# Shaping a minibinder against a NifU-like protein

The surface this binder covers is mostly helical, with hydrophobic side chains lying among charged ones. It belongs to a NifU-like protein from an unclassified Verrucomicrobiota bacterium. All structures and binding effects described here are computed, not measured.

Target sequence: MELDELYQDLILDHFKHPRHRQELSDGEVLVDEENPTCGDHIRLTARVENGRIQDVRYDGKGCAISTASASMMAERLIGMPVAEARKLIGEFIGLIRGEKESAPADFGDLAALEGVKQYPMRVKCATMAWHAAEKALGKLGV

Starting minibinder, 67 residues: GPPTHFLQMSDFDKLFGMSKAELEAARAQKQKEQAEHLKYAKDPLYARNVDLYDVMLVIIYAKIKAQ

Here is the predicted structure of the unmutated complex.
Amino acid sequence: MELDELYQDLILDHFKHPRHRQELSDGEVLVDEENPTCGDHIRLTARVENGRIQDVRYDGKGCAISTASASMMAERLIGMPVAEARKLIGEFIGLIRGEKESAPADFGDLAALEGVKQYPMRVKCATMAWHAAEKALGKLGV
Amino acid sequence: GPPTHFLQMSDFDKLFGMSKAELEAARAQKQKEQAEHLKYAKDPLYARNVDLYDVMLVIIYAKIKAQ
Repeated sequence: MELDELYQDLILDHFKHPRHRQELSDGEVLVDEENPTCGDHIRLTARVENGRIQDVRYDGKGCAISTASASMMAERLIGMPVAEARKLIGEFIGLIRGEKESAPADFGDLAALEGVKQYPMRVKCATMAWHAAEKALGKLGV
Repeated sequence: GPPTHFLQMSDFDKLFGMSKAELEAARAQKQKEQAEHLKYAKDPLYARNVDLYDVMLVIIYAKIKAQ
């Protein structure tokens, strides 16, 4: 069975198969974010150990763009040092808001979402999960 | 009347292998189609499809930029 052409588009794959969208962790820092513009909502828990993000889980209601963005966020941040994660969160939000001309070379799959900046109504859909992650790290004090 | 075509996976597959000129034409056509669906977005079926057009347009942007 050949899978090399099964998922040619990263955004579609993340929308249809969201990574780490699952039951939230008990006893971990919880963030609850809403985007009143599109009605999207996310709840997120995170765990940090030894300066690294060890777990990110989320649930909620989202459009296709917010779902794909949350999936990419969780996949990318798990395993990452907190300092590096904070920098990436800021860079991603800046890209989607149009504050950068293009995605940095090390964005990998995240660059697929750059086009959201062309659609102002969807900018908050793409950034909501990243703001939730940023708030979770702030609450953890790390 | 209301549009009858709703985006399918096959519509996304058609973007594979398009030239830059074809992608630019597809972008314009998909923007037009989305605008028509948006007029009926009180119906959740149309609202969900408008959302899929947003996804398609983001994908087209990335493919144009890669060329």

Each candidate is made from the parent, the best design so far, and compared with it. Target residues are labelled as such, and all others belong to the binder.

## Along the binder's third helix

Q: What happens to binding when the binder carries Asp51 to Ile?

A: It is predicted to deteriorate, so the parent stays. Asp51, in helix 3, forms a salt bridge with target Arg122. Isoleucine has no charge to offer, which may be why the candidate finds no reliable pose.

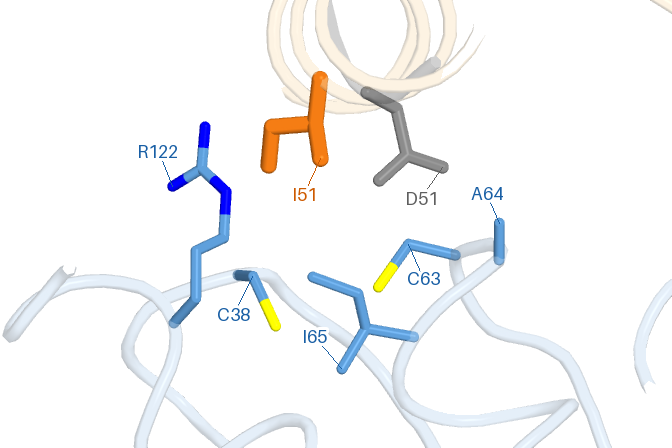
Asp51 to Ile near target Cys63, Ala64 and Arg122, with the old side chain gray, the new one orange and target residues blue. In every panel, a dashed line is a polar contact in that particular model; the description keeps to bonds found in a majority of the models.

Q: Is the Asp51 to Tyr candidate worth pursuing?

A: No, it is predicted to bind worse. Tyrosine can hydrogen bond, but it is bulky and neutral, and the placement is again uncertain. The small, charged aspartate seems better suited to target Arg122.

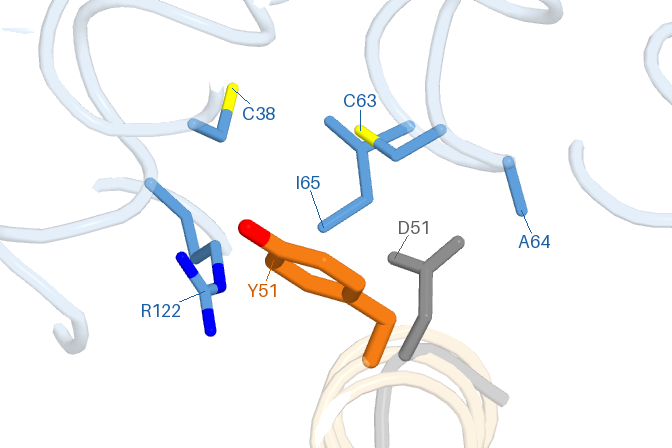
Asp51 to Tyr near target Cys63, Ala64 and Arg122.

Q: Is complex formation favoured by Leu52 to Trp with Ile59 to Arg?

A: The model disfavours it, and both are dropped. In helix 3, Leu52 grazes target Phe15 and Ile59 rests against target Asp9. Arginine might seem a natural partner for that acid, but the candidate has no dependable pose. Either enlargement could be responsible.

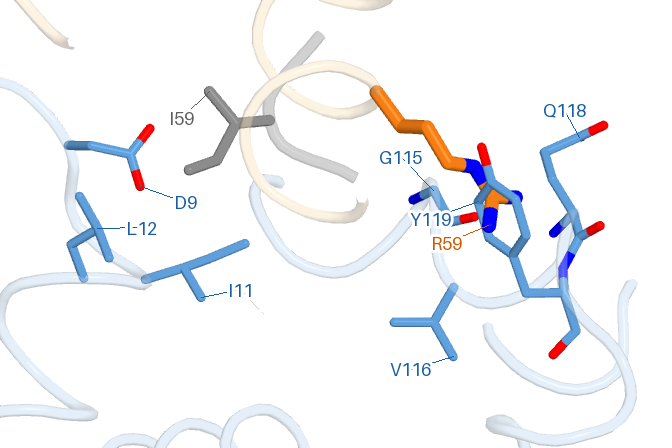
Ile59 to Arg, overlaid on the parent's pose, near target Asp9, Ile11 and Leu12.

Q: Does Tyr61 to Lys undermine what the parent does well?

A: Yes, predicted binding weakens. Tyr61, in helix 3, lies against target Glu114, Gly115 and Gln118. Lysine could in principle pair with the glutamate, yet no clear pose emerges. The flat ring probably covers this patch better than a flexible chain.

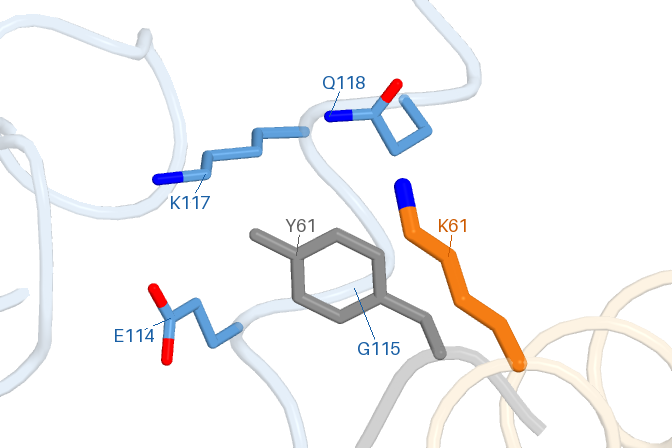
Tyr61 to Lys near target Glu114, Gly115 and Gln118.

Q: What is the expected binding outcome of Ile59 to Trp?

A: Probably diminished binding, so Ile59 stays. With its contact to target Asp9 handed to a large indole ring, the binder cannot be placed with confidence. The site may lack room for that shape.

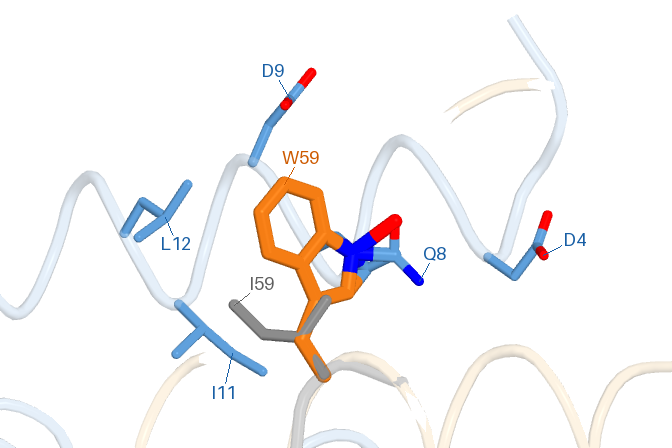
Ile59 to Trp near target Gln8, Asp9, Ile11 and Leu12.

Q: Should I expect Val55 to Leu to leave binding intact, or change it?

A: Expect a large change for the better, making this the new parent. Val55, in helix 3, touches target Ile11, Ala64 and Ile65. Leucine keeps Ile11 and Ala64 and trades Ile65 for target Phe15, so its longer reach probably fills this hydrophobic patch better.

Elsewhere, the backbones of Phe12 and Gly17 gain hydrogen bonds to target Gln8 and Glu5 respectively, and Phe16 meets that glutamate. Val58 loses touch with target Gly115.

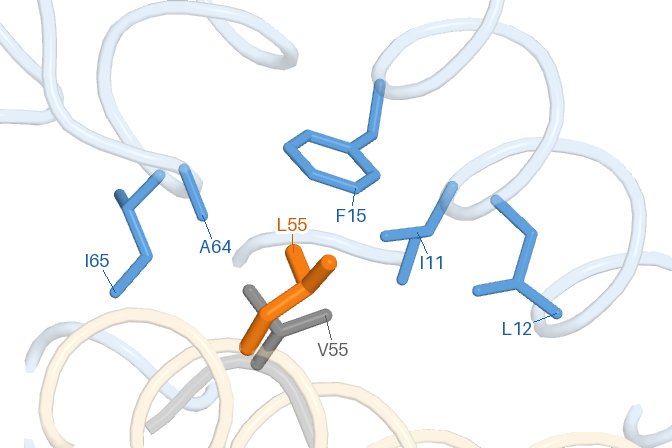
Val55 to Leu among target Ile11, Phe15, Ala64 and Ile65.

Q: What happens to binding with Asp54 to Thr?

A: It probably stays level, and the parent is kept. Asp54, in helix 3, forms a salt bridge with target Arg122. Threonine gives up the charge but still touches the arginine and adds target Tyr119, which may compensate.

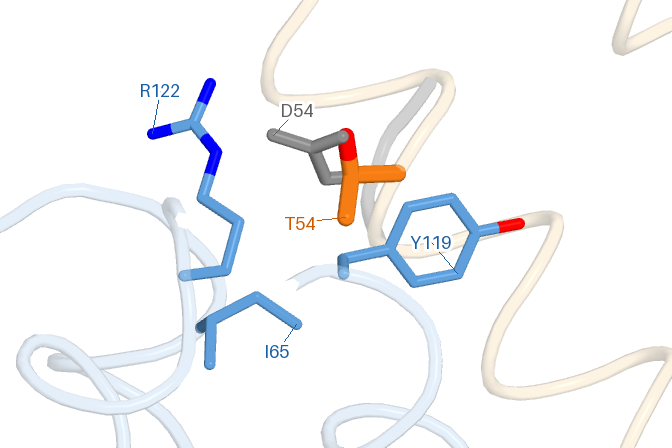
Asp54 to Thr near target Tyr119 and Arg122.

## Helix 1, the adjoining loop and helix 3

Q: Is Phe12 to Val with Val58 to Leu worth pursuing?

A: No, predicted binding is far worse. Phe12, in helix 1, covers target Leu12, while Val58, in helix 3, nestles against target Leu113, Val116 and Tyr119. The candidate has no trustworthy pose. Shrinking one side chain could leave a gap and lengthening the other could crowd the interface, but the effects cannot be separated.

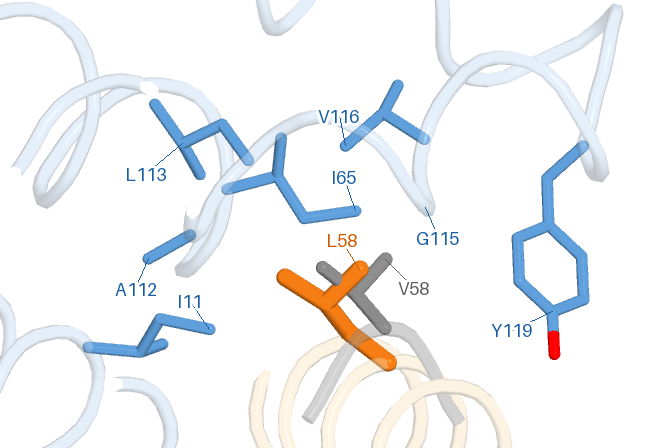
Val58 to Leu near target Leu113, Val116 and Tyr119.

Q: Is complex formation favoured or disfavoured by Phe16 to Tyr with Leu57 to Val?

A: Strongly disfavoured in the prediction, so neither is kept. Phe16, in a loop, lies over target Glu5, Gln8 and Asp9, and Leu57, in helix 3, meets target Tyr119. The pose becomes uncertain. Valine may be too short to reach the tyrosine, though the added hydroxyl at 16 could also matter.

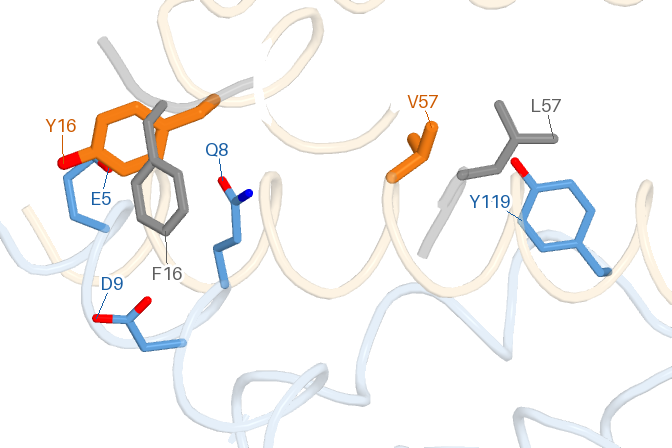
Phe16 to Tyr and Leu57 to Val, overlaid on the parent's pose, with target Glu5, Gln8, Asp9 and Tyr119.

Q: Does Ile59 to Leu undermine the parent's hold on the target?

A: Yes, severely, according to the model. In this parent Ile59 touches target Gln8, Ile11 and Leu12, and leucine keeps only the hydrophobic ones. Gly17 and Gln67 lose their hydrogen bonds to target Glu5 and Asp4, and Ala66 leaves target Tyr7. Since leucine and isoleucine are isomers, the position appears sensitive to shape as well as size.

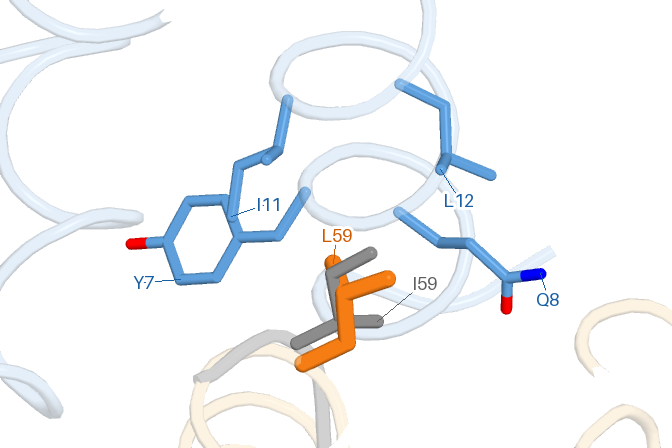
Ile59 to Leu near target Gln8, Ile11 and Leu12.

Q: What is the expected binding outcome of Lys63 to Thr?

A: Probably much diminished binding, leaving the parent in place. Lys63, in helix 3, forms a salt bridge with target Asp4 and a hydrogen bond with target Gln8. Threonine lacks both the reach and the charge, a likely reason that no convincing pose is found.

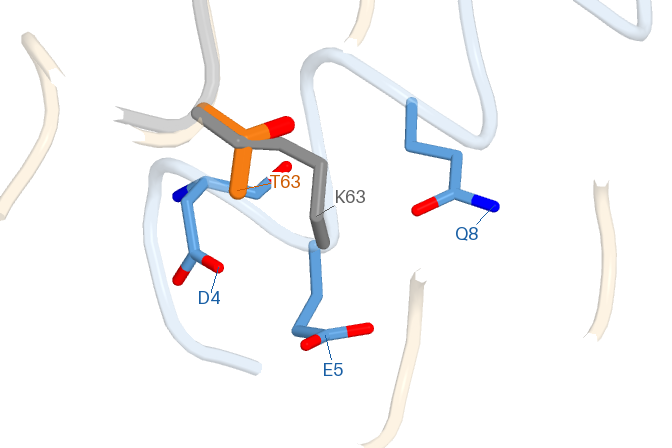
Lys63 to Thr, overlaid on the parent's pose, near target Asp4, Glu5 and Gln8.

## Around target Tyr119 and Glu5

Q: Should I expect Gln31 to Glu with Leu57 to Phe to change binding?

A: Yes, for the better in the prediction, and both carry forward. Gln31, in helix 2, only brushes target Tyr119, and glutamate makes no lasting contact. Phe57 meets that tyrosine as leucine does, while Leu55 picks up target Ile65. Ring-against-ring packing is a plausible benefit, but neither mutation is tested alone.

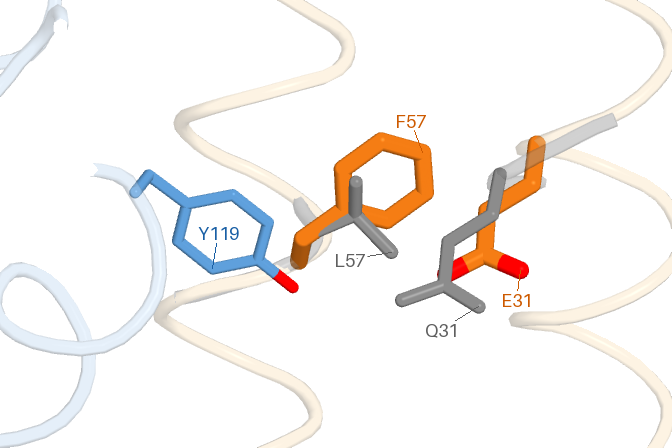
Leu57 to Phe and Gln31 to Glu, with target Tyr119.

Q: What happens to binding when the binder carries Phe16 to Arg?

A: It is predicted to improve, and this becomes the parent. Phe16 here touches only target Gln8. Arginine keeps that contact and forms salt bridges with target Glu5 and Asp9. A long, positive side chain seems to suit this acidic patch better than a neutral ring.

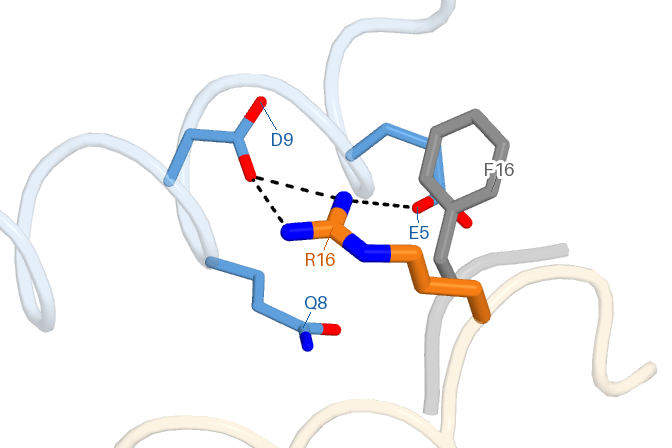
Phe16 to Arg near target Glu5, Gln8 and Asp9.

## Around target Tyr7, Phe15 and Asp4

Q: Is the Ala62 to Val candidate worth pursuing?

A: Not for predicted binding, which is about unchanged, so Ala62 stays. Both side chains sit in helix 3 against target Tyr7 and Ala112. Val58 swaps target Leu113 for Gly115, and Lys65 gains a hydrogen bond to target Ser102. The extra bulk appears to fit without adding much.

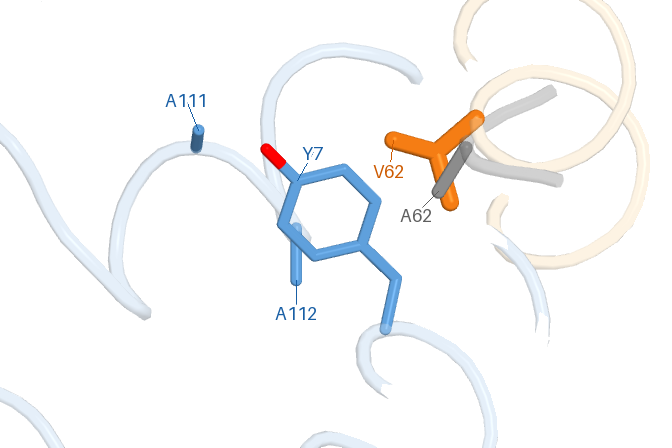
Ala62 to Val near target Tyr7 and Ala112.

Q: Is complex formation favoured or disfavoured by Leu55 to Phe?

A: Neither, in the model, and Leu55 is retained. Phenylalanine keeps target Ile11, Phe15, Ala64 and Ile65 and adds target Leu12, but Leu52 loses its contact with that Phe15. These changes may cancel, with leucine already large enough for the patch.

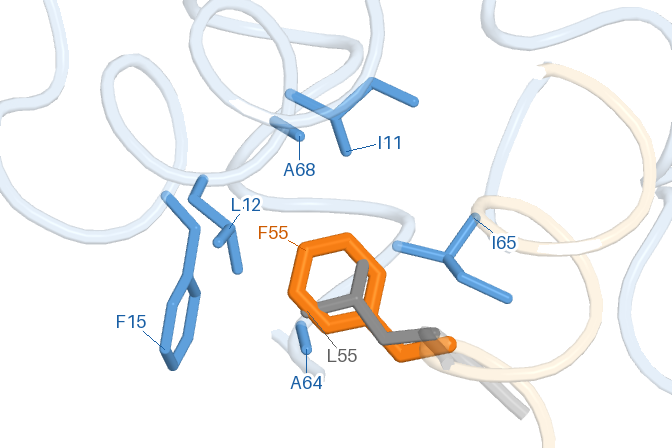
Leu55 to Phe among target Ile11, Leu12, Phe15, Ala64 and Ile65.

Q: Does Gln67 to Asn undermine the parent's binding?

A: No, it is predicted to keep pace, though it is not adopted. Gln67, at the binder's C-terminus, hydrogen bonds to target Asp4, which the shorter asparagine scarcely reaches. This bond at the rim seems to contribute little.

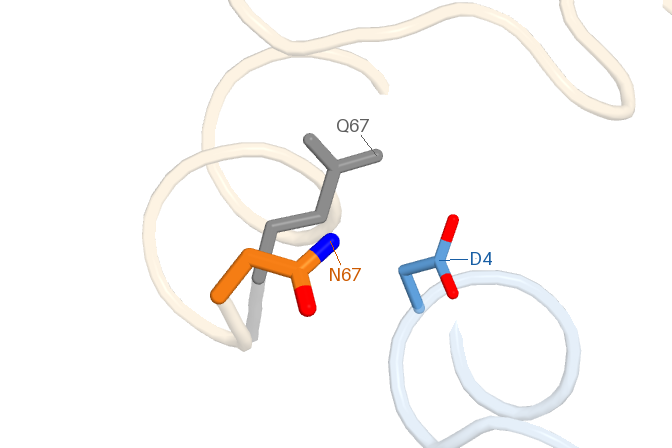
Gln67 to Asn beside target Asp4.

Q: What is the expected binding outcome of Arg16 to His with Ala62 to Gln?

A: Probably diminished binding, so both are discarded. Histidine hydrogen bonds to target Glu5 but lacks arginine's salt bridges to Glu5 and Asp9. Gln62 leaves target Tyr7 and bonds to the backbone of target Ala111 and Gly115.

Nearby, Val58 trades target Leu113 for Gly115 and Tyr119, Tyr61 gains a hydrogen bond to target Gln118, and both Tyr61 and Lys65 lose packing against target Glu114. The missing charge is a plausible cause, but the glutamine may share responsibility.

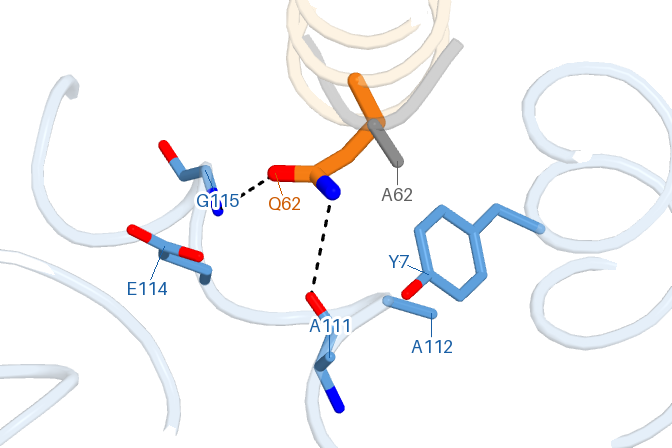
Ala62 to Gln near target Tyr7, Ala111, Ala112 and Gly115.

## Opposite target Leu12

Q: Should I expect Phe12 to Ser to leave binding intact, or change it?

A: Expect a large change for the worse, so Phe12 stays. Its ring covers target Leu12 while its backbone bonds to target Gln8. Serine has the same backbone, yet the pose is unreliable, which suggests that the hydrophobic ring matters.

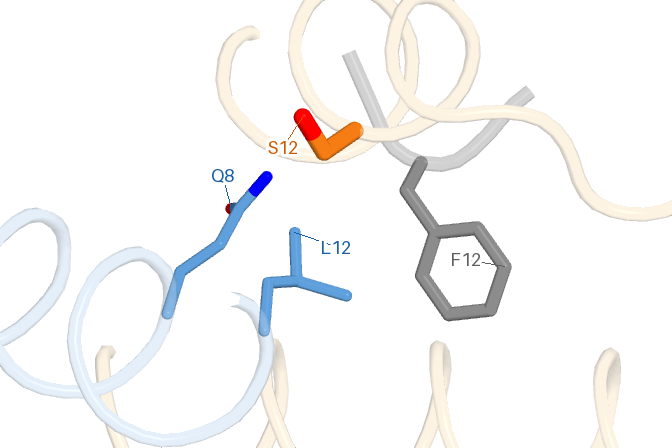
Phe12 to Ser, overlaid on the parent's pose, near target Gln8 and Leu12.

Q: What happens to binding with Phe12 to Tyr and Asp51 to Trp?

A: It is predicted to deteriorate sharply, and the parent stands. The binder shifts, with Tyr12 still on target Leu12 but without the backbone bond to target Gln8. In this parent Asp51 touches target Cys63 and Ala64 and hydrogen bonds to the latter's backbone, whereas tryptophan holds no steady contact.

Leu55 also loses target Ile65, and Lys65 loses its salt bridge to target Glu114. Earlier results at 51 cast suspicion on the tryptophan, but the tyrosine is not tested alone.

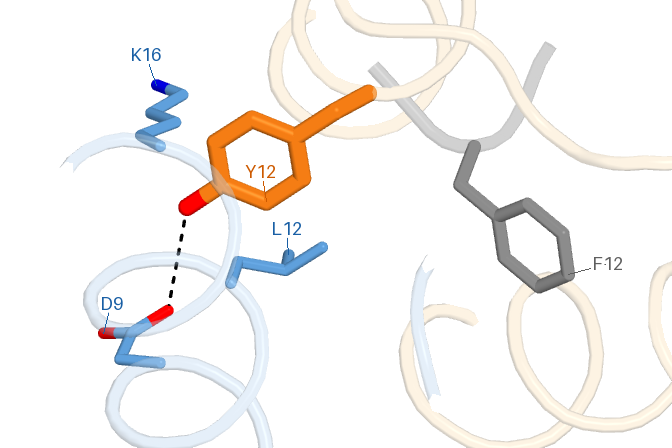
Phe12 to Tyr, with the parent overlaid on the new pose, near target Asp9, Leu12 and Lys16.

## What this target wants

The best design carries Phe16 to Arg, Gln31 to Glu, Val55 to Leu and Leu57 to Phe. It is predicted to bind far better than the starting design, with a confidently modelled interface.

Final sequence: GPPTHFLQMSDFDKLRGMSKAELEAARAQKEKEQAEHLKYAKDPLYARNVDLYDLMFVIIYAKIKAQ

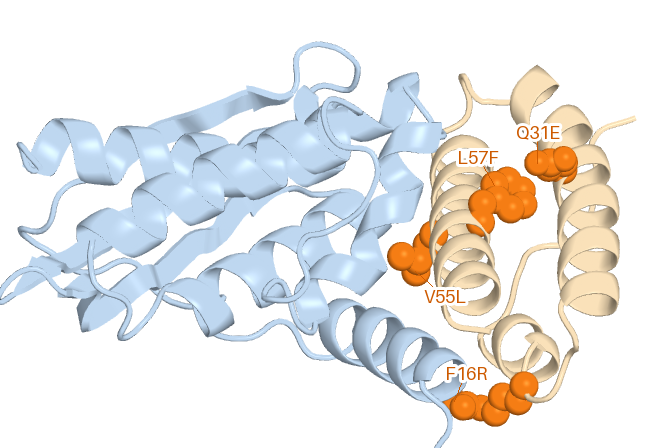
The final complex, with the target pale blue, the binder pale orange and side chains that differ from the start as orange spheres.

The predictions favour a closely fitted hydrophobic centre. That means leucine or phenylalanine at 55 against target Ile11 and Phe15, isoleucine at 59 against target Ile11 and Leu12, and phenylalanine at 12. Tyrosine suits 61, and alanine or valine suits 62. Val58 and Phe57 also belong to this surface, though their support comes only from paired mutations.

Around the centre, the predictions favour long, positive side chains at 16 and 63, facing target Asp4, Glu5 and Asp9, and aspartate at 51 near target Cys63 and Ala64. Positions 54 and 67 tolerate the small polar replacements tried.

They argue against hydrophobic or aromatic replacements at 51, leucine or tryptophan at 59, serine at 12, lysine at 61 and threonine at 63.